# Designing a minibinder against Carnobacterium serine hydroxymethyltransferase

This site on Carnobacterium serine hydroxymethyltransferase mixes aromatic and aliphatic side chains with charged residues and exposed loop backbone. A binder has to cover the nonpolar surface while leaving the polar groups either a partner or access to water. The starting binder has 64 residues, with two helices joined by a loop.

Target sequence: MIIRERENDFVMIEQKNHAQFAGDVIAQWKTTLFQGEELRKSVDYAIRMHDYGWEYLDKSPFWNDKKQVPYSLFDFPKAPKIIFYTYGIDEVEKIDAYAALLCSRHYIQFFLKDSSKESQLFLKQEEERKNRIIAALDHFDKRIFDFHYALLALGDTLSVYACVNEPGATKETIHPFFKKGLSLSEKLGLNETNMQPSWIDEETIALDIFPFEGSINSRMIQKVVSKATIMEKGLLDSYNEAEYEEVQISVKSSM

Starting binder sequence: MTWRQRRRALIRKIVRVFQRIYGDGRRHPTDEDREEAERLDREALEFLEELRKRRLAGKDDDDD

Predicted structure:
Amino acid sequence: MIIRERENDFVMIEQKNHAQFAGDVIAQWKTTLFQGEELRKSVDYAIRMHDYGWEYLDKSPFWNDKKQVPYSLFDFPKAPKIIFYTYGIDEVEKIDAYAALLCSRHYIQFFLKDSSKESQLFLKQEEERKNRIIAALDHFDKRIFDFHYALLALGDTLSVYACVNEPGATKETIHPFFKKGLSLSEKLGLNETNMQPSWIDEETIALDIFPFEGSINSRMIQKVVSKATIMEKGLLDSYNEAEYEEVQISVKSSM
Amino acid sequence: MTWRQRRRALIRKIVRVFQRIYGDGRRHPTDEDREEAERLDREALEFLEELRKRRLAGKDDDDD
């Protein structure tokens, strides 16, 4: 669950819905800039499904009593969290093995500097998955794979930007993680190292680097849950009573 | 019980236990609740260790 706290409520976004927005954005990547076109459907599937393992948790949100907010993905215990990641990657692999490599690469990034037993076990398991899948492919191009992973990472980060920043947010109110914009992987081949997203109105994100075919029209599916209702009924009942809403989000060039 | 069924049972147990401990936001976790969460963390680790061993042995998730 991605959480945006407001004065009187929480905006709560299920990981599957954030991933669909990420997929909508990257689906518009310029064809002339897309490497490994035969794998484009697999890349699209990987982006939209990279958080599939969260589906069980996001339908049953948890309260962090210490922080007085709903649990986010950062608060969840490590070994159980790895169970959900492994499940999600396994389910993607049943449909598309290349997509599972991308999802695996995405999750191992969070554990590379983590020396815990749980993290080391996960990293070993995912190395073994990688070797098994690559051995079964007719050919594997690491340079093209790294490009596809960079697309997933960018789509994920742009979607998180849209989730944690209030539509219409200014430079003074944006989440600290985004104060210096987004780092662009050199693997994207854009000759730029940074992208500056900005909310230019309550419906539109402008990008100063725009490697897409044209303006992107998408939506974020979310729930708004009152702090007062949580205090009265508890988090789970308040979340279940809240209606899903669609927030229209356009992504366009700032130029 | 198949390995797939064992994993689904563990996932449902994790969700159920965390919902009971943390789902309301009006209930403070007890020391017993924290101990149960720690046992669940160990159970999750043991599951991951066995999953890896089964895969190295070439076992299918539909096998027991």

Every structure and every verdict on binding here is computed, not measured. Each design is made from, and compared with, the parent sequence, meaning the best one up to that point.

## 1. Q19W

With Q19W, in the first helix, the design is predicted to bind worse. The binder's Gln19 hydrogen-bonds to the backbone of target Ser60 and Pro61 and rests against Phe62 and Leu236. Tryptophan still touches this patch but makes neither bond, and the binder's loop loses its hydrogen bonds to target Leu235 and Lys233. The bulky ring may be unsettling its surroundings. Gln19 stays.

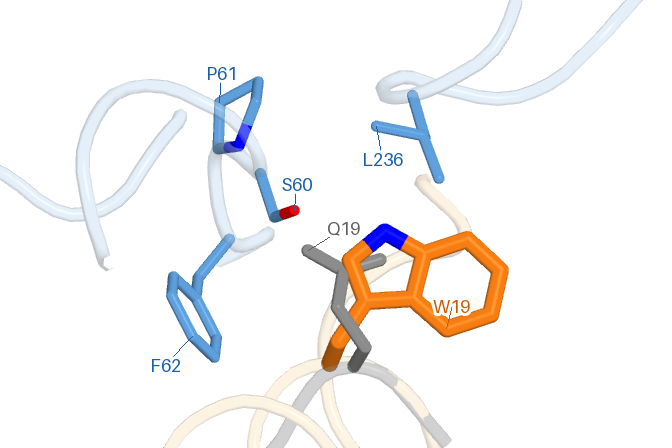
Q19W, with the old side chain in gray, the new one in orange, and target Ser60, Pro61, Phe62 and Leu236 in blue. Only one of the repeated predictions is pictured each time, with dashes for its possible hydrogen bonds; only those that persist from model to model count as bonds in the text.

## 2. F18W

The neighboring swap, F18W, comes out ahead in the prediction. The binder's Phe18 lies against target Phe62, Phe76 and Pro77. Tryptophan keeps Phe62 and Pro77 and trades Phe76 for Tyr71 and Pro80. Its larger ring probably covers this patch of aromatics and prolines more fully, although binder Ile14 and Tyr22 give up some contact there. Trp18 joins the parent sequence.

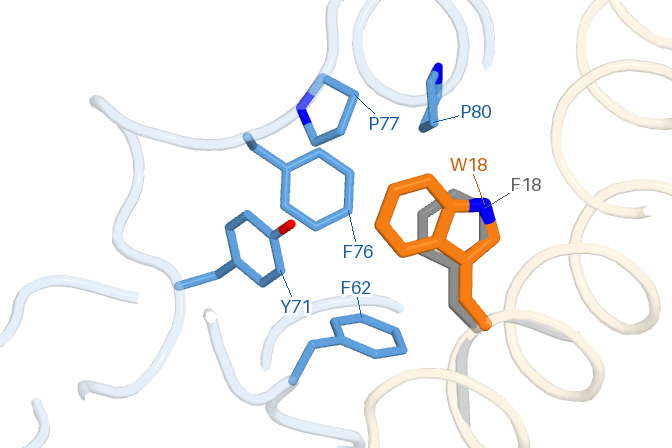
F18W among target Phe62, Tyr71, Phe76, Pro77 and Pro80.

## 3. H28E/L45R

The H28E/L45R design is expected to be a weaker binder. In the binder's loop, His28 hydrogen-bonds to target Asp65, whereas glutamate finds no lasting partner, perhaps because the two acids repel. In the second helix, Arg45 turns leucine's nonpolar contact with target Glu118 into a salt bridge. The pair loses ground despite that bridge, but neither swap can be blamed alone. Both are dropped.

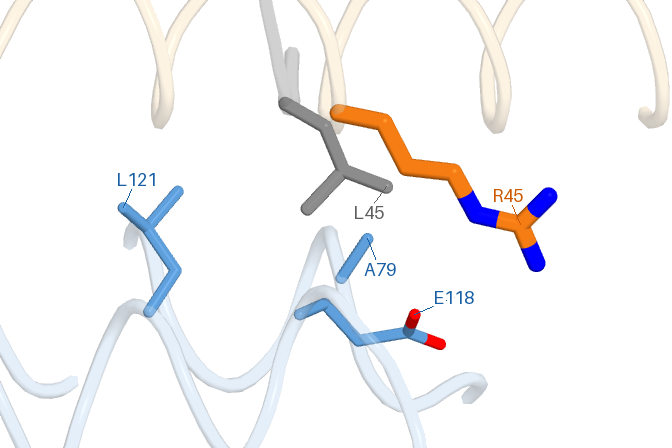
L45R beside target Ala79, Glu118 and Leu121.

## 4. Q19F

Q19F comes out far behind in the prediction. In the current parent sequence, Gln19 sits against target Ser60 and Phe62, while phenylalanine touches Phe62 and Leu236. The backbone hydrogen bond with target Trp63 shifts from binder Tyr22 to Gly23, and binder Arg26 loses its bond to target Lys233. Both aromatics tried here disturb nearby hydrogen bonds, which suggests that the position suits a slimmer, polar side chain. Gln19 is kept.

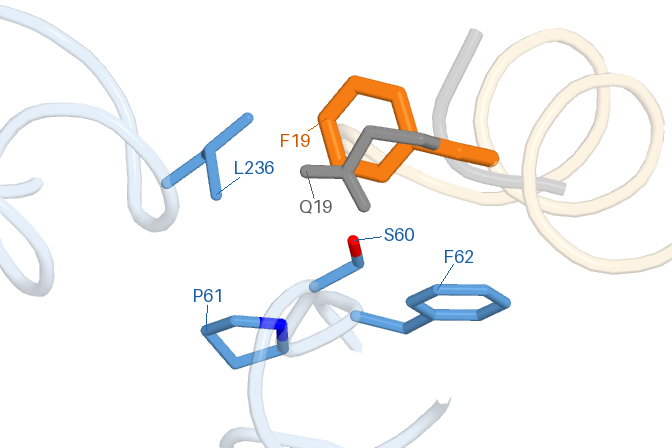
Q19F with target Ser60, Pro61, Phe62 and Leu236.

## 5. D24N

Predicted binding is essentially unchanged by D24N. This binder loop residue touches target Gly234 and forms a backbone-to-backbone hydrogen bond with Leu235, whether it is aspartate or asparagine. A main-chain bond has little need of the side chain's charge, which may explain the tie. The parent sequence keeps Asp24.

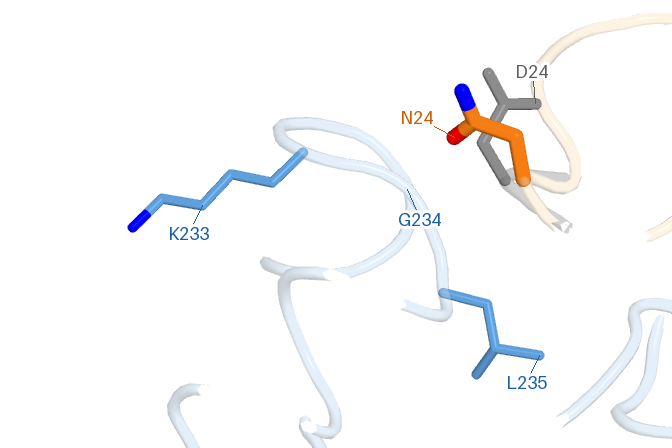
D24N next to target Lys233, Gly234 and Leu235.

## 6. I11M/R52H

The double swap I11M/R52H is predicted to bind better. In the first helix, Met11 meets the same target residues as isoleucine (Tyr56, Ile83, Phe84 and Tyr87), though its flexible, unbranched chain may fit them more easily. In the second helix, Arg52 forms a salt bridge with target Glu128 but also lies near the positive Lys124. Histidine gives up the bridge, avoids that repulsion and rests on target Leu121 and Lys124. Either swap could be responsible, and both are carried forward.

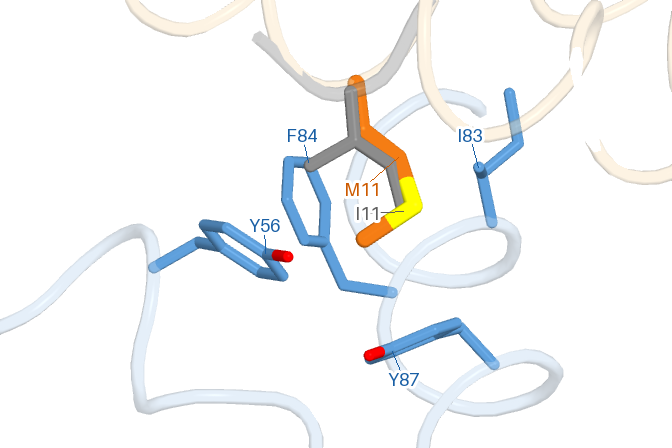
I11M among target Tyr56, Ile83, Phe84 and Tyr87.

## 7. H52K

H52K comes out level with the parent sequence in the prediction. Lysine keeps histidine's contact with target Leu121 but not with Lys124. Elsewhere, target Asp90 loses a salt bridge to binder Arg55 and gains one to Arg4, so the changes may offset each other. His52 remains.

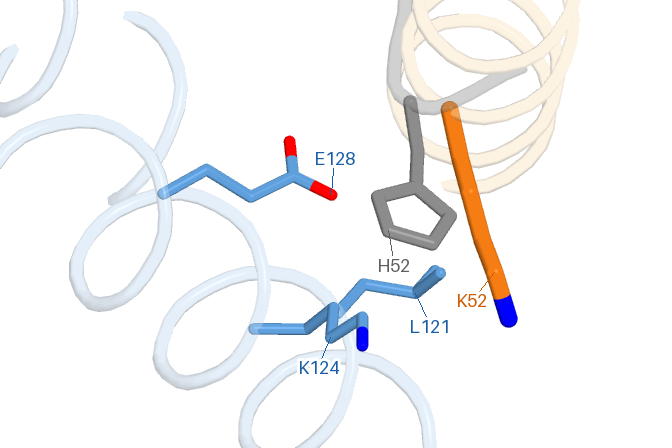
H52K near target Leu121, Lys124 and Glu128.

## 8. D41V

With D41V, in the second helix, the design is expected to be a stronger binder. The binder's Asp41 holds a carboxylate against target Pro77 and Pro80, which cannot donate a hydrogen bond to it. Valine settles against Ala79, Pro80 and Ile83 instead. A small hydrophobic group plausibly suits this nonpolar patch and avoids the cost of stripping water from a charge. Val41 enters the parent sequence.

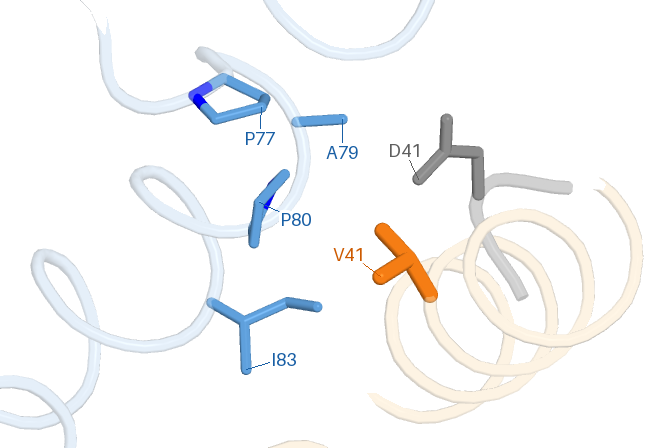
D41V with target Pro77, Ala79, Pro80 and Ile83.

## 9. E49F

E49F makes no clear difference to predicted binding. Glu49, on the binder's second helix, touches target Leu121, and phenylalanine extends that contact to Glu118 and Phe122. Meanwhile binder Val41 loses touch with target Ile83. The wider footprint brings no net gain, and the swap is set aside.

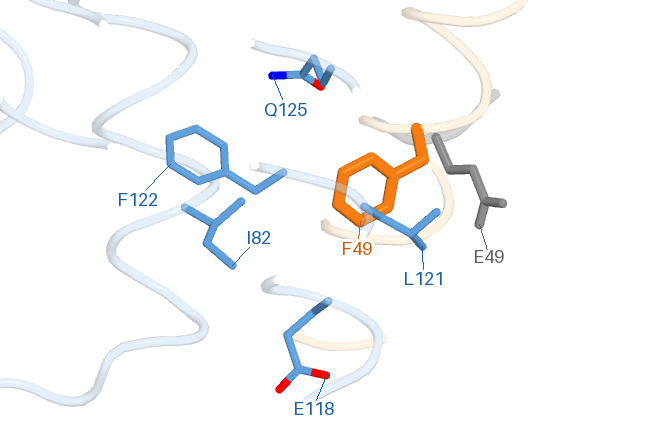
E49F beside target Glu118, Leu121 and Phe122.

## 10. D24N

On the updated parent sequence, D24N is again predicted to bind about as well as aspartate. The backbone bond to target Leu235 persists, while binder Arg26 moves a hydrogen bond from the backbone of target Lys233 to that of Met231. The charge at position 24 still appears dispensable, and Asp24 is left in place.

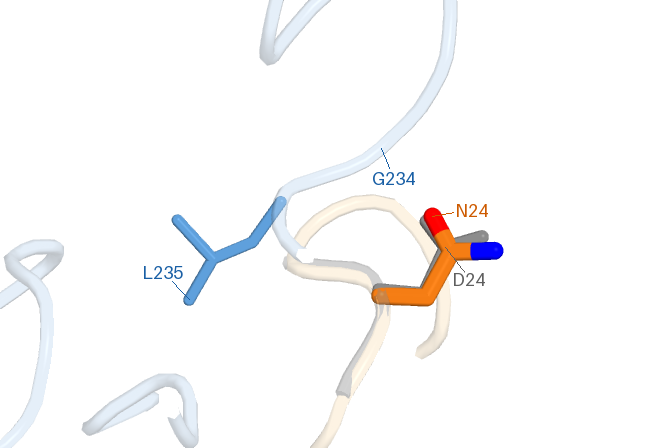
D24N alongside target Gly234 and Leu235.

## 11. R8E

The charge reversal R8E, in the first helix, leaves the prediction about where it was. The binder's Arg8 sits near the similarly charged target Lys94. Glutamate removes that pairing but only grazes target Tyr56 and Tyr87 and forms no salt bridge. Water may already screen the repulsion. Arg8 is retained.

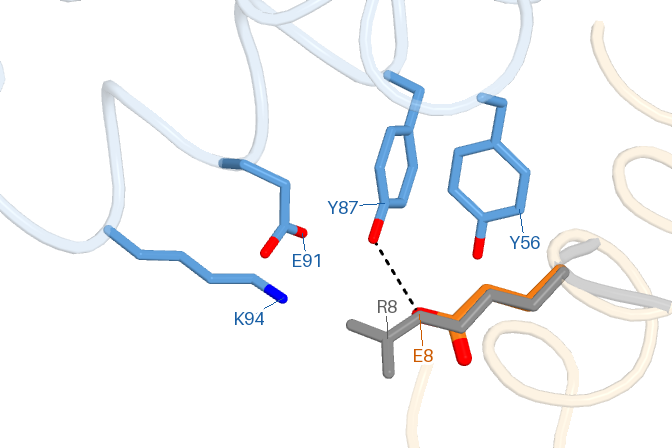
R8E near target Tyr56, Tyr87, Glu91 and Lys94.

## 12. E49Q

E49Q is expected to bind much like the parent sequence. Glutamine leans on target Leu121 just as glutamate does. With an acid, an amide and an aromatic all faring alike, binder position 49 looks tolerant. Glu49 stays.

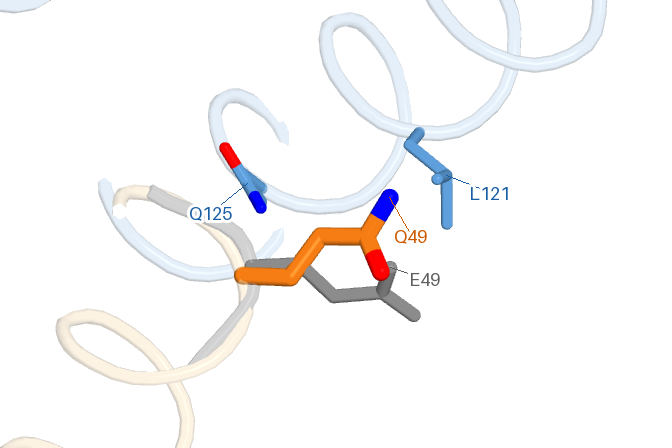
E49Q with target Leu121 and Gln125.

## 13. M11K/V41D

M11K/V41D falls behind in the prediction. The binder's Lys11 keeps methionine's contacts with target Phe84 and Tyr87 and trades Tyr56 for Ile83. Asp41 only skims target Pro77, Ala79 and Pro80, losing valine's close fit. Both swaps bring charge to largely nonpolar surface. Undoing D41V probably explains at least part of the loss, while lysine's share cannot be separated. Neither swap is kept.

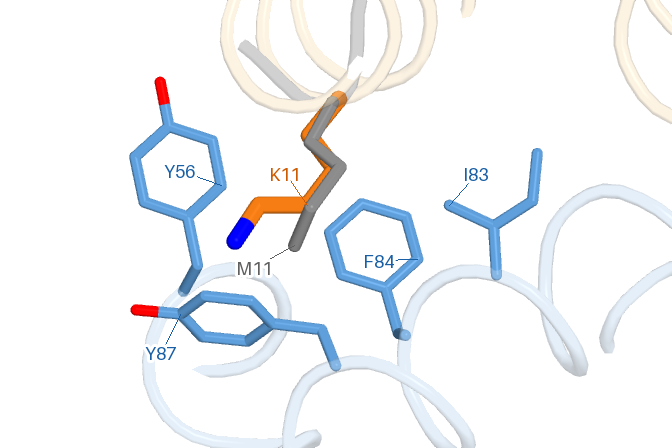
M11K among target Tyr56, Ile83, Phe84 and Tyr87.

## 14. R12W

The prediction for R12W is effectively a tie. Arg12, in the binder's first helix, lies against target Tyr56, and tryptophan holds that contact while also reaching Lys59. The contacts do not show why the added surface earns nothing. The parent sequence is unchanged.

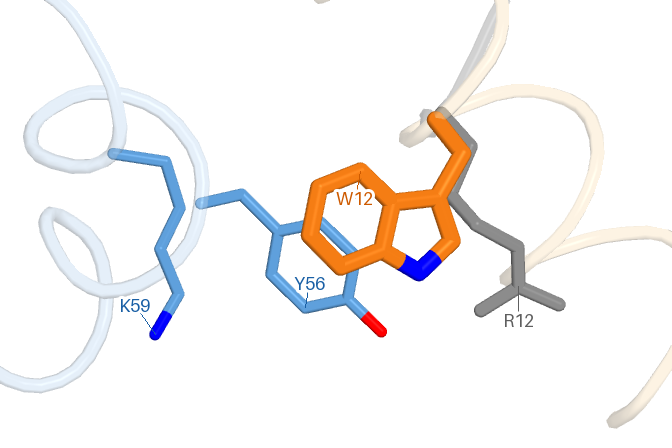
R12W beside target Tyr56 and Lys59.

## 15. R26L

R26L, in the binder's loop, is predicted to bind neither better nor worse. Leucine covers target Met231, Lys233 and Gly234 as arginine does, but cannot reproduce its hydrogen bonds to the backbone of Glu232 and Lys233. Those bonds seem to add little, perhaps because water can replace them. Arg26 remains.

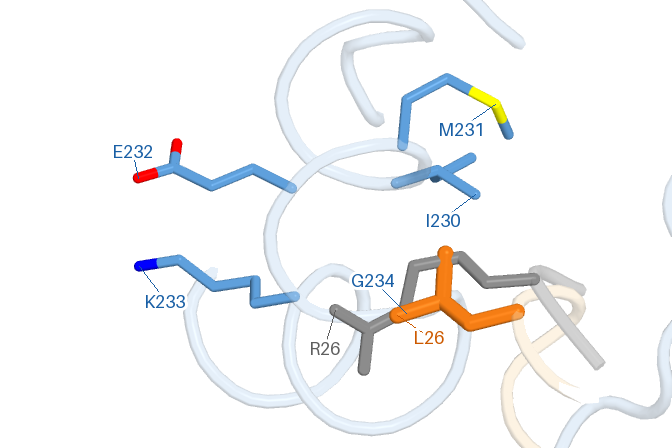
R26L with target Met231, Glu232, Lys233 and Gly234.

## 16. V15I/H52R

Together, V15I/H52R leave expected binding about the same. In the first helix, Ile15 adds target Leu57 to valine's contacts with Tyr56 and Phe84. In this parent sequence His52 hydrogen-bonds to target Glu128, and arginine makes that a salt bridge while again approaching Lys124. Neither swap is adopted. Since lysine is also tolerated at position 52, the gain in design 6 may owe more to Met11, although no design isolates it.

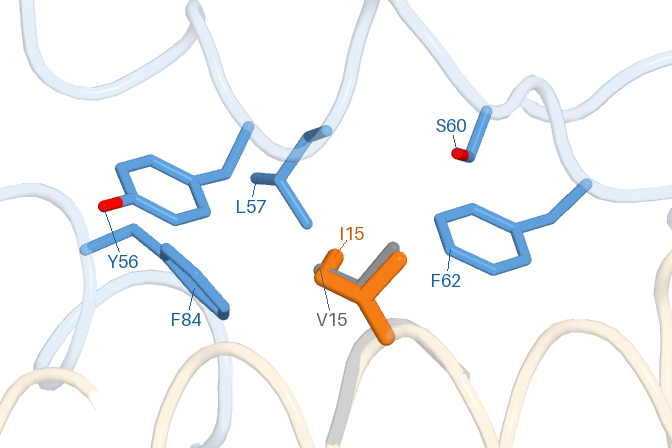
V15I among target Tyr56, Leu57, Ser60, Phe62 and Phe84.

## 17. P29R/R55H

The P29R/R55H design is expected to be a much weaker binder. In the loop, Arg29 keeps proline's contact with target Asp65 and adds a salt bridge, but binder Asp24 and Arg26 lose their bonds to the backbone of target Leu235 and Lys233, respectively. In the second helix, replacing Arg55 removes a salt bridge to target Asp90, and histidine finds no stable contact. Losing proline's rigidity, losing that bridge, or both could explain the drop. The two swaps are discarded.

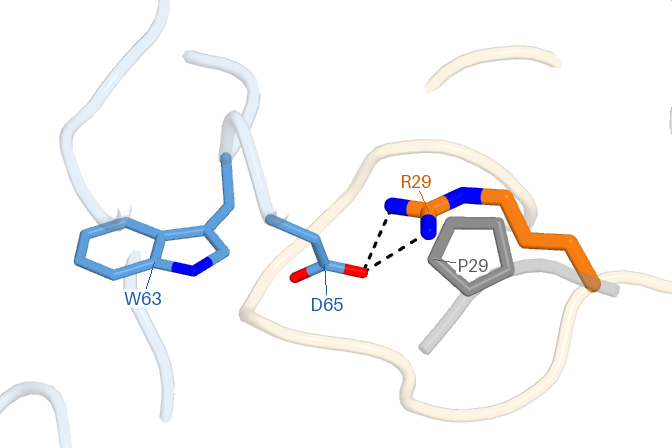
P29R next to target Trp63 and Asp65.

## 18. R8L

R8L finishes roughly even with the parent sequence in the prediction. Leucine removes the positive charge near target Lys94 and rests on Tyr87, while binder Arg12 and Val41 lose contact with target Tyr56 and Ile83, respectively. Positive, negative and nonpolar side chains all fare alike at position 8, so it probably contributes little. Arg8 stays.

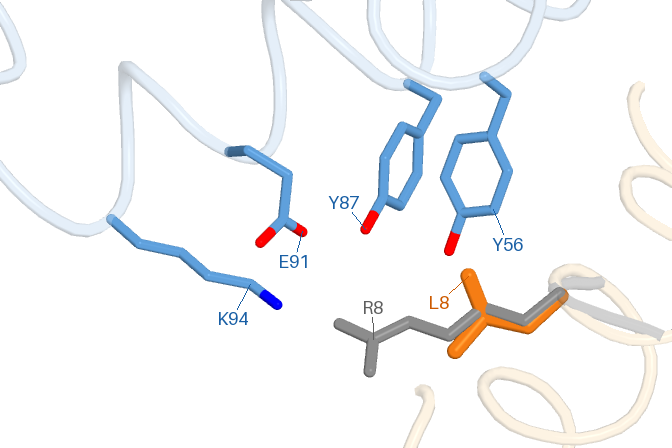
R8L near target Tyr56, Tyr87, Glu91 and Lys94.

## The resulting binder

The best sequence overall is design 8, which carries I11M/F18W/D41V/R52H. It is predicted to bind far better than the starting binder, and its interface is modelled with confidence.

Final binder sequence: MTWRQRRRALMRKIVRVWQRIYGDGRRHPTDEDREEAERLVREALEFLEELHKRRLAGKDDDDD

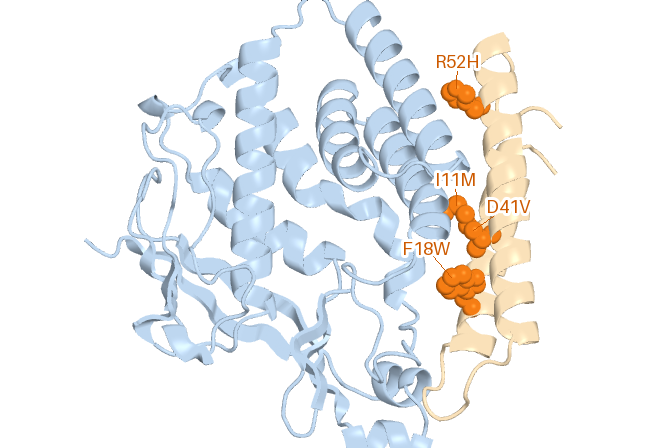
The whole final complex, with the target in pale blue, the binder in pale orange and the side chains that differ from the start as orange spheres.

## What this target wants from a binder

The predictions favor well-fitted hydrophobic side chains over the target's nonpolar surface. The clearest cases are tryptophan at binder position 18, against target Phe62, Phe76, Pro77 and Pro80, and valine at 41, against Ala79, Pro80 and Ile83. Binder Met11, Ile14 and Val15 together cover target Tyr56, Ile83, Phe84 and Tyr87, though methionine's benefit is seen only alongside R52H.

Around that core, the favored designs keep a slim, polar Gln19 beside target Ser60, and backbone hydrogen bonds from binder residues 22 to 24 to target Trp63, Leu236 and Leu235. They also keep binder His28 and Pro29 at target Asp65, Leu45 at target Glu118, and Arg55 at target Asp90, although the evidence for these comes from paired swaps.

The predictions argue against aromatics at binder position 19, aspartate at 41 and, less certainly, a charge at 11. Positions 8, 12, 24, 26 and 49 accept the swaps tried without benefit, so an extra contact or a relieved repulsion there is not in itself a reason to expect tighter binding.